User: The target is a stretch of the DNA polymerase III beta subunit from Enterobacteriaceae: MITVKRAEYLSALTCAGVKDVRYYINGIFFDSEGFIVATDGHRLFCGKATTEGESVIINVKAKPPAKFDHVIINTERHSATFIDDKAQEVLTSPIEIIDGRFPDWRRVSHFKPGKVEAIGIHMPYLADAAKCSKYFDKKANGVLEMQDSASATRFRLGQDAYMLIMPVRM

The starting binder is a nanobody: QVQLVESGGGLVQAGGSLRLSCAASGSSISRYGMGWYRQAPGKERELVAAINRTGSNTYYADSVKGRFTISRDNAKNTVYLQMNSLKPEDTAVYYCAAYRPLNFEDYWGQGTQVTVSS

The two are predicted to dock like this:
Amino acid sequence: MITVKRAEYLSALTCAGVKDVRYYINGIFFDSEGFIVATDGHRLFCGKATTEGESVIINVKAKPPAKFDHVIINTERHSATFIDDKAQEVLTSPIEIIDGRFPDWRRVSHFKPGKVEAIGIHMPYLADAAKCSKYFDKKANGVLEMQDSASATRFRLGQDAYMLIMPVRM
Amino acid sequence: QVQLVESGGGLVQAGGSLRLSCAASGSSISRYGMGWYRQAPGKERELVAAINRTGSNTYYADSVKGRFTISRDNAKNTVYLQMNSLKPEDTAVYYCAAYRPLNFEDYWGQGTQVTVSS
Repeated sequence: MITVKRAEYLSALTCAGVKDVRYYINGIFFDSEGFIVATDGHRLFCGKATTEGESVIINVKAKPPAKFDHVIINTERHSATFIDDKAQEVLTSPIEIIDGRFPDWRRVSHFKPGKVEAIGIHMPYLADAAKCSKYFDKKANGVLEMQDSASATRFRLGQDAYMLIMPVRM
Repeated sequence: QVQLVESGGGLVQAGGSLRLSCAASGSSISRYGMGWYRQAPGKERELVAAINRTGSNTYYADSVKGRFTISRDNAKNTVYLQMNSLKPEDTAVYYCAAYRPLNFEDYWGQGTQVTVSS
């Protein structure tokens, strides 16, 4: 059983690969240590989830409903159930378990703040970070942390989540 | 396109030290993040340490924090792993890897054996 809150789930969907030839990034990774991770090779989302058992890559077939509180994923029954804030089922979807090895995301997620005067950013990724920040806080104020001009920027989301965005060449 | 060759492995007593080297050819390592992985018999390969292109940011697995130090010398096209306070559970084949951040095409060396006796 895997349980993940709406904000983390929607943010992971925003960052997941879409029809990438690297099929193992076209889903959401649930790490055995209680993390939800997604990447398309240009940005990465990491947040917390309640996980049990081995790490797994999941593709939920249905689009998420407009309103829900959390998702419960049952890997034995191959289903994802969206639950509202009154503990009512809103939608149940089949899932696909993707057979592949998810990237070693920890090697790029460790962060050491540094000095940088300028950094190039693909603006649609910054727009996505702003969208995801609204899932965590209505004000959508953000903290953008930098390392150097060639390293990922980290956009903090809530208390424990973040999005990494790789810089573009200037 | 980059080729990686590890060296510096061997037999060492618990509490001892080793320095692994990873010499690169065919391309400059300045284009890559670099990582050290290890694989013990019957276990999956695990990430031990990583360093970004400039050396400004490093990652260490919890099992090696405070004992291992990754470094790079882009002028010598070489990456190092200084291993101190070695334990028998550090016994493994150690692999060097080159990667572009968030691009998951990795280049691998052939590995070097490290054996830590109690």

Where do they meet?

Reply: The binder's CDR3 loop lies against the target's Gly41 to Leu44, Val108 and Met166. CDR2 meets the target's His110 to Lys112, Gln147 and Asp148, while framework and loop residues surround the target's Arg107. Numbering is sequential along each chain, not by an antibody scheme.

All structures and binding outcomes here come from computation, not experiment. Each design mutates the parent, the best binder so far.

User: Is binding worse or better with glycine in place of Pro101 in CDR3?

Reply: Predicted to be far better, so this becomes the parent. Proline rests on the target's Met166, whereas glycine only grazes Met166 and Val108. Elsewhere, the binder's Tyr99 gains contact with Val108 and its Arg53 forms a salt bridge to the target's Asp148. Removing the rigid ring may let the binder settle more comfortably.

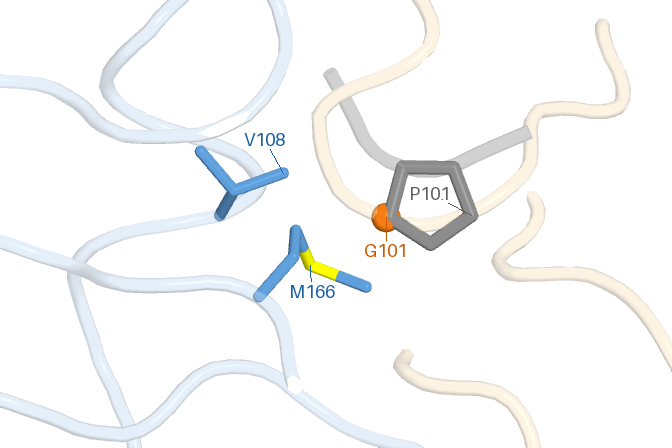
Glycine in place of Pro101 near Val108 and Met166, with the old side chain gray, the new orange and target residues blue. These views use one predicted model apiece and draw its polar contacts as dashes; the discussion ignores those that don't recur across predictions.

User: Would tyrosine in place of Leu102, plus tryptophan in place of Asp106, disrupt binding?

Reply: Yes, predicted binding is far worse, and the parent stays. Leu102 fills a largely nonpolar pocket lined by the target's Leu44, Val108 and Met166, and Asp106 pairs with the target's Arg107. No reliable pose emerges with the aromatic replacements, and either could be responsible.

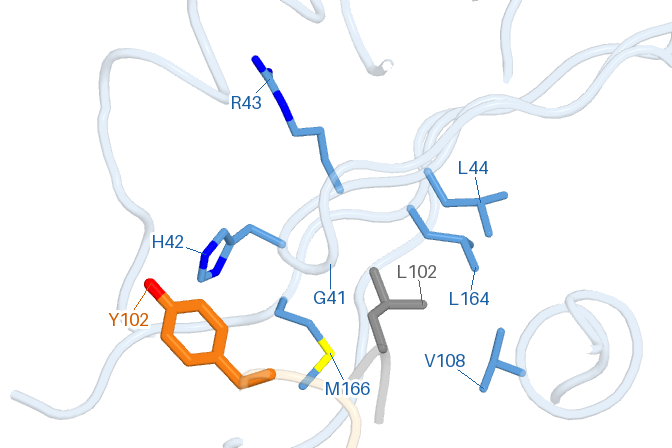
Tyrosine in place of Leu102, overlaid on the parent's pose, near Leu44, Val108 and Met166.

User: Will glutamine in place of Arg53, with proline in place of Leu102, let the binder engage more strongly?

Reply: No, less strongly in the model, so neither is kept. In CDR2, glutamine trades the salt bridge with the target's Asp148 for hydrogen bonds to Ala150 and Ser151. Proline gains a backbone hydrogen bond to the target's Arg107 but loses His42, Arg43, Leu164 and Met166. Both the lost charge and the altered packing could matter.

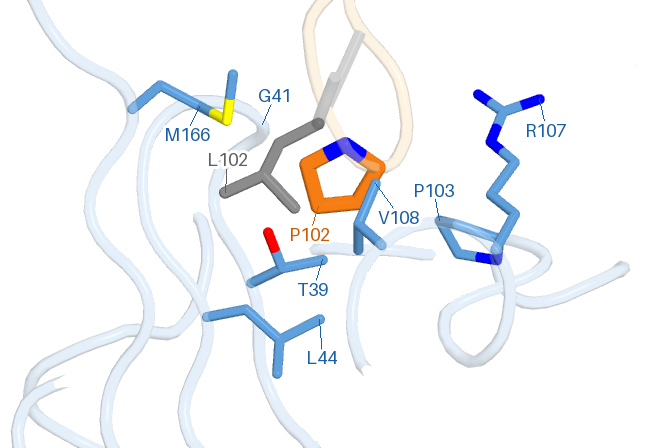
Proline in place of Leu102, near Thr39, Leu44, Arg107 and Val108.

User: How does binding fare with leucine in place of Ser56 and serine in place of Asn57?

Reply: It is predicted to improve, and both CDR2 mutations enter the parent. Position 56 only brushes the target's Lys112 either way. Ser57 gives up asparagine's hydrogen bonds to the target's Gln147 and Lys112 backbone, bonding instead to His110 and the Phe111 backbone. That suggests serine contributes, though this design cannot separate the two.

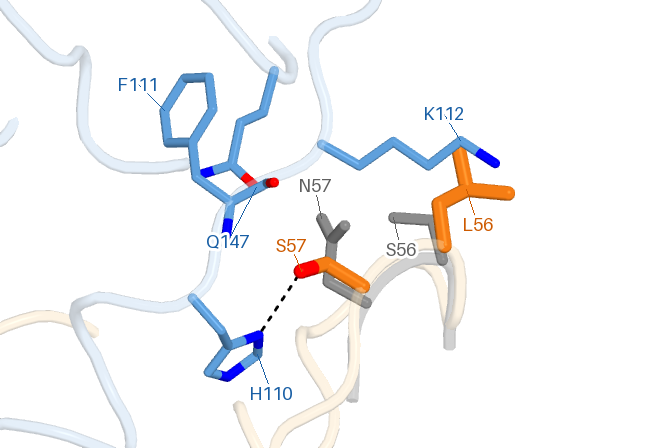
Serine in place of Asn57 and leucine in place of Ser56, near His110, Phe111, Lys112 and Gln147.

User: Would asparagine in place of Ser57, with proline in place of Leu102, disrupt binding?

Reply: Yes, severely, according to the prediction, and both are dropped. Asparagine bonds to the backbone of the target's His110 but lacks serine's other hydrogen bonds. Proline retains much of the pocket while losing the target's Val108. Their shares of the damage are unknown.

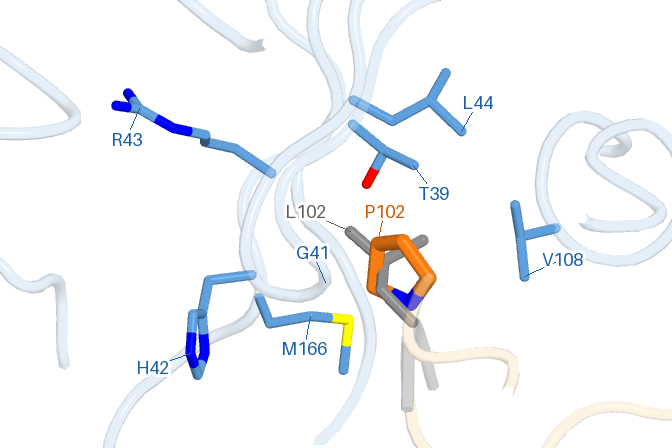
Proline in place of Leu102, near Gly41 to Leu44, Val108 and Met166.

User: Will glutamine in place of Asn52 strengthen engagement?

Reply: No, modelled binding is about as strong, and the parent stands. This CDR2 residue exchanges a hydrogen bond to the target's Gln147 for contact with His110, apparently an even trade.

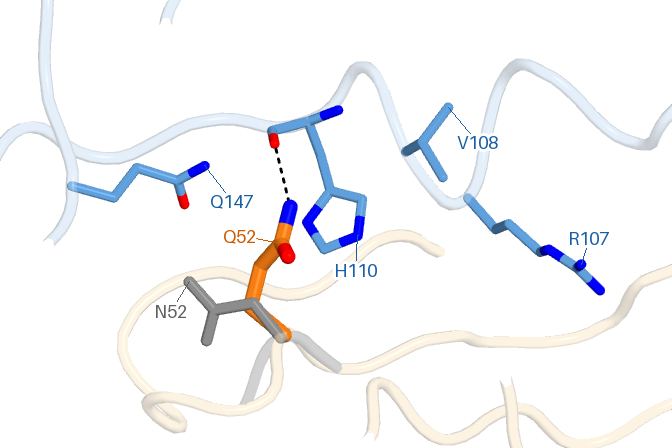
Glutamine in place of Asn52, near His110 and Gln147.

User: Is binding worse or better with phenylalanine in place of Gly101?

Reply: Better, by the prediction, making this the parent. Where glycine hardly touches anything, the ring nestles against the target's Gly41, His42, Arg43, Val108, Leu164 and Met166, and the backbone hydrogen-bonds to Arg107. The binder's Leu102 shifts toward the target's Thr39 and Pro103. The two side chains probably bury more nonpolar surface together than leucine does alone.

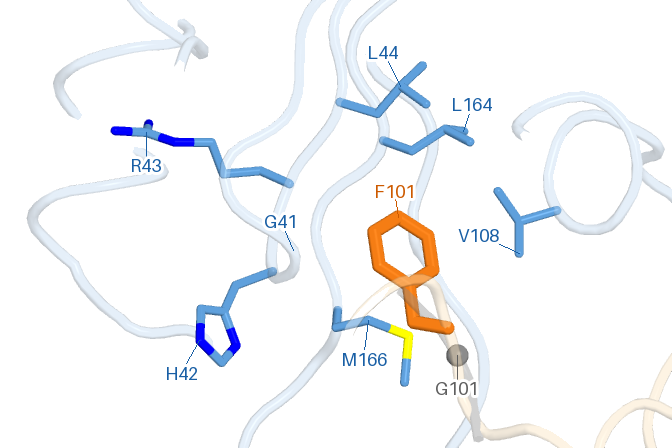
Phenylalanine in place of Gly101, near His42, Val108, Leu164 and Met166.

User: On this parent, would glutamine in place of Asn52 disrupt binding?

Reply: No, predicted binding looks undisturbed, and Asn52 stays. Glutamine bonds to the target's Asp148 and Ser151 instead of Gln147. Either amide seems able to find partners on this polar patch.

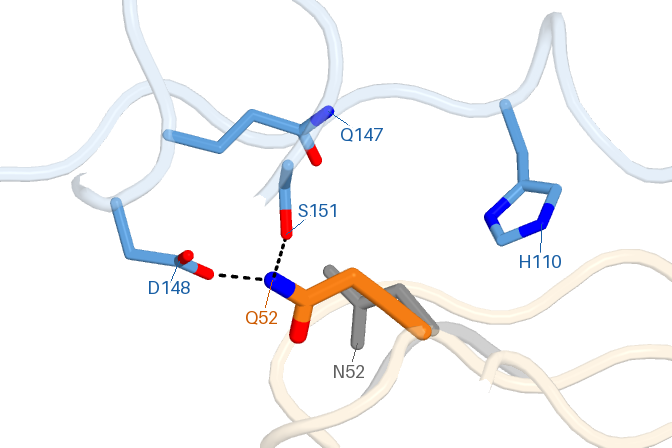
Glutamine in place of Asn52, near Gln147, Asp148 and Ser151.

User: Will tyrosine in place of Asp106 make the binder hold more tightly?

Reply: No, it is expected to hold far less tightly, so aspartate remains. Its salt bridge to the target's Arg107 is impossible for neutral tyrosine, and the model finds no dependable pose. With the earlier tryptophan design, this suggests a need for negative charge, a compact side chain, or both.

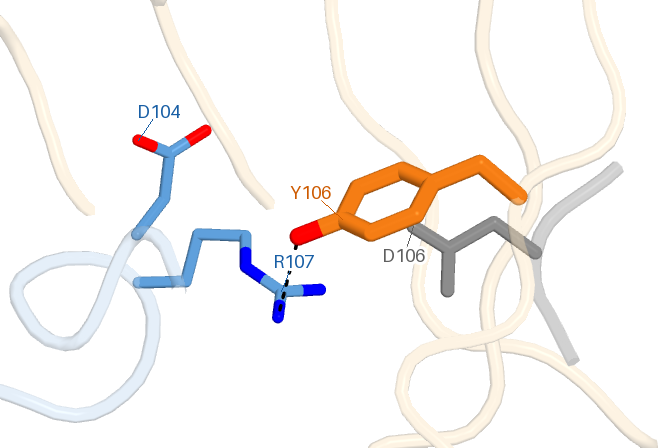
Tyrosine in place of Asp106, near the target's Asp104 and Arg107.

User: Is binding worse or better with tyrosine in place of Thr58?

Reply: Neither; the prediction is essentially unchanged, as is the parent. Both side chains merely skim the target's His110, so this CDR2 position probably contributes little.

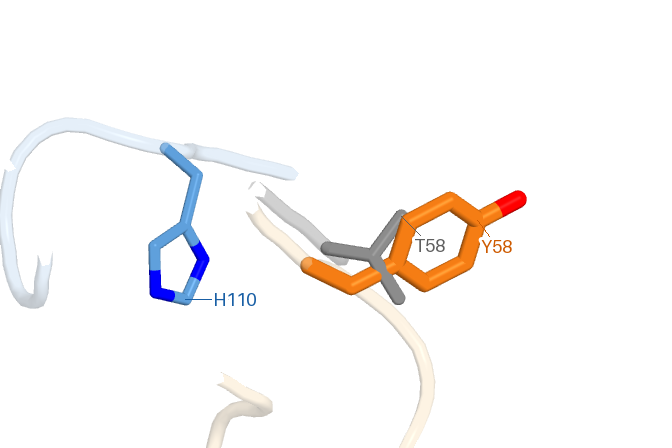
Tyrosine in place of Thr58, near His110.

User: Would lysine in place of Arg53 harm binding?

Reply: Yes, computed binding is worse, and arginine is retained. Arginine lies against the target's Asp148 and Ala150 and forms a salt bridge with Asp148. Lysine only hydrogen-bonds to the Ala150 backbone. Since the charge is preserved, arginine's reach and broad, flat tip seem to matter.

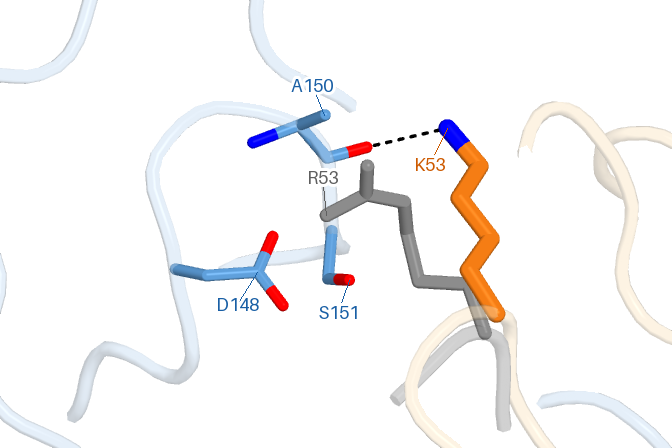
Lysine in place of Arg53, near Asp148, Ala150 and Ser151.

User: Will glycine in place of Tyr99 let the binder engage more strongly?

Reply: No, far less strongly in the prediction, and it is not adopted. This CDR3 tyrosine leans on the target's Arg107 and hydrogen-bonds to its backbone. Glycine yields no credible pose, perhaps because it both removes that support and loosens the loop.

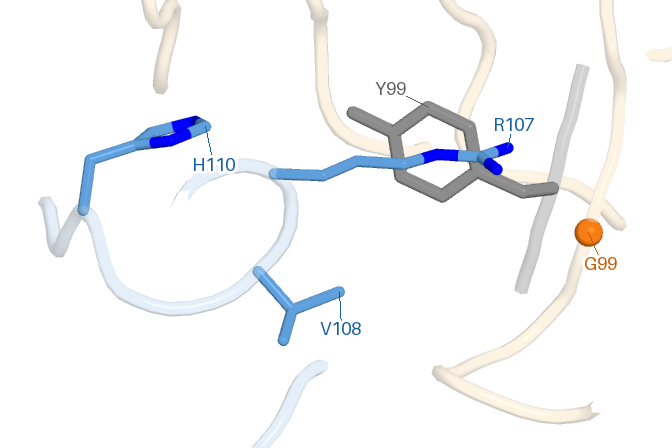
Glycine in place of Tyr99, near Arg107, Val108 and His110.

User: Is binding worse or better with aspartate in place of Asn52 and proline in place of Leu102?

Reply: Predicted to be far worse, leaving the parent unchanged. Aspartate loses the hydrogen bond to the target's Gln147 and brings negative charge to the region around Asp148. Proline touches only the target's Met166, abandoning leucine's contacts with Thr39, Pro103, Trp105, Arg107 and Val108. The binder's Phe101 also loses its backbone hydrogen bond. Neither mutation can be blamed alone.

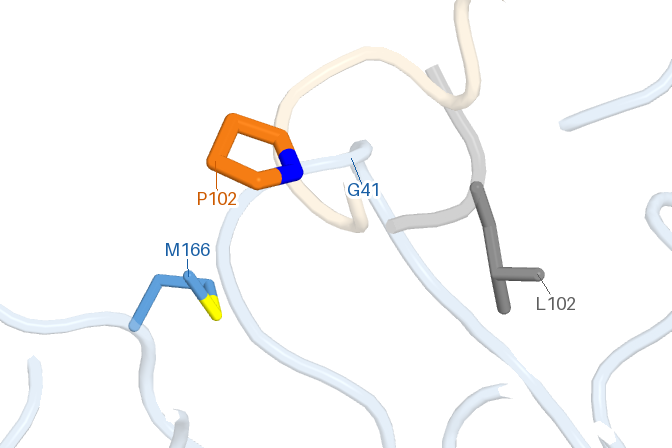
Proline in place of Leu102, with the old binder overlaid on the new pose, near Gly41 and Met166.

User: Would asparagine in place of Ser57, by itself, disrupt binding?

Reply: Yes, the predicted loss is large, so serine stays. Asparagine bonds to the target's Gln147 and Lys112 backbone but forfeits the hydrogen bonds to His110 and Phe111. This isolates position 57, and suggests that serine's short hydroxyl side chain lets the loop lie snugly there.

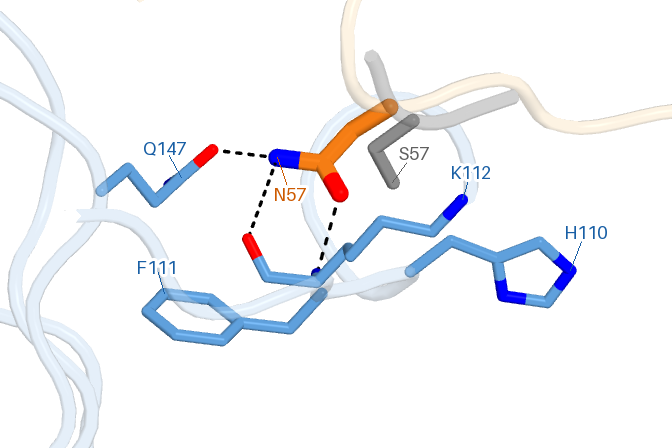
Asparagine in place of Ser57, near His110, Phe111, Lys112 and Gln147.

User: Will phenylalanine in place of Tyr59, with isoleucine in place of Phe101, strengthen engagement?

Reply: No, modelled binding is much weaker, and neither carries forward. In CDR2, Phe59 keeps tyrosine's contacts with the target's Arg106 and His110. Isoleucine holds the target's Val108 and Met166 and adds Ser151, but loses Gly41 to Arg43, Leu164 and the bond to Arg107. A branched side chain may fill the pocket poorly, although the missing hydroxyl at 59 could also count.

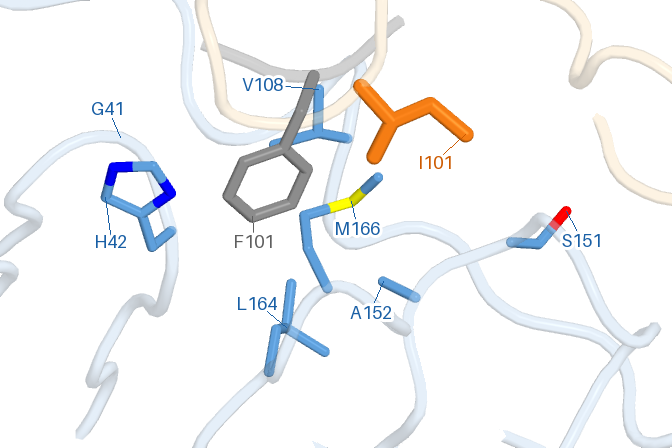
Isoleucine in place of Phe101, near Val108, Ser151, Leu164 and Met166.

User: Is binding worse or better with proline in place of Phe101?

Reply: Far worse in the prediction, so phenylalanine remains. Proline reaches only the target's Met166 and loses the backbone bond to Arg107. The binder's Leu102 slides back toward the target's Gly41, Arg43 and Leu44, apparently without compensating. Since glycine also beats proline on an earlier parent, backbone restriction probably adds to the lost packing.

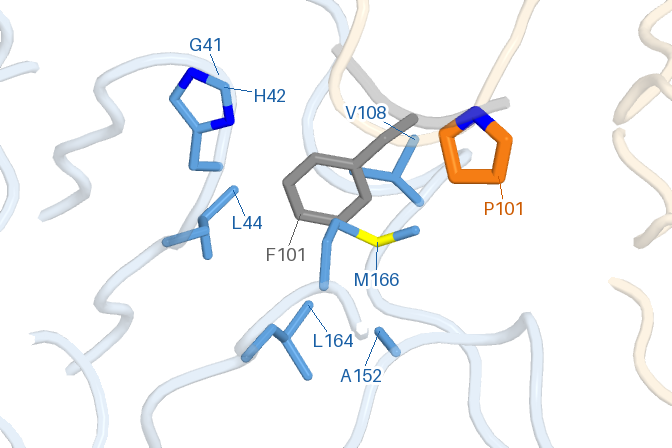
Proline in place of Phe101, near Gly41, His42, Val108 and Met166.

User: Would tyrosine in place of Ser57 disrupt binding?

Reply: Yes, predicted binding drops sharply, and serine is kept. Tyrosine touches the target's His110 and bonds to the Arg106 backbone, but loses serine's hydrogen bonds and the contacts with Phe111 and Lys112. Like asparagine, it seems too large to reproduce serine's fit.

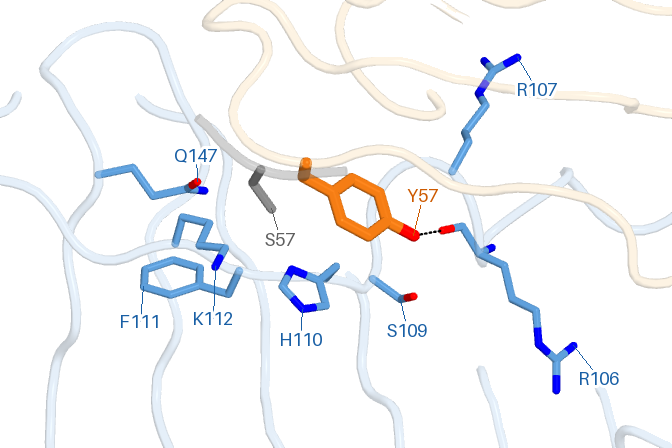
Tyrosine in place of Ser57, near the target's Arg106, His110, Phe111 and Lys112.

User: Which design is best overall?

Reply: The one carrying Leu56, Ser57 and Phe101, predicted to bind far better than the start, with a confidently modelled interface: QVQLVESGGGLVQAGGSLRLSCAASGSSISRYGMGWYRQAPGKERELVAAINRTGLSTYYADSVKGRFTISRDNAKNTVYLQMNSLKPEDTAVYYCAAYRFLNFEDYWGQGTQVTVSS

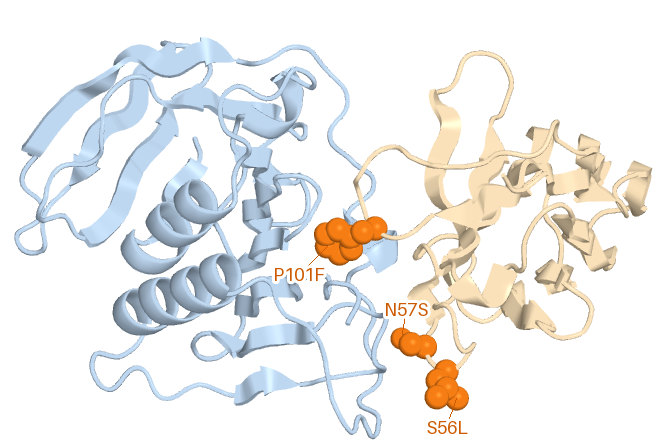
The whole final complex, with the target pale blue, the binder pale orange and side chains that differ from the start as orange spheres.

User: What does this target want from a binder?

Reply: The predictions favor phenylalanine at binder position 101, filling the pocket by the target's His42, Val108, Leu164 and Met166. Leucine at 102 sits alongside, though it is never mutated alone. Around the target's Arg107, they favor the binder's aromatic Tyr99 and acidic Asp106. In CDR2, they favor a small serine at 57, bonding to the target's His110 and Phe111, and arginine at 53, pairing with the target's Asp148.

Binder position 52 tolerates either amide and 58 accepts tyrosine, while Leu56 has no demonstrated benefit of its own. The predictions argue against proline at 101 and probably 102, glycine at 99, aromatics at 106, lysine at 53, and larger side chains at 57.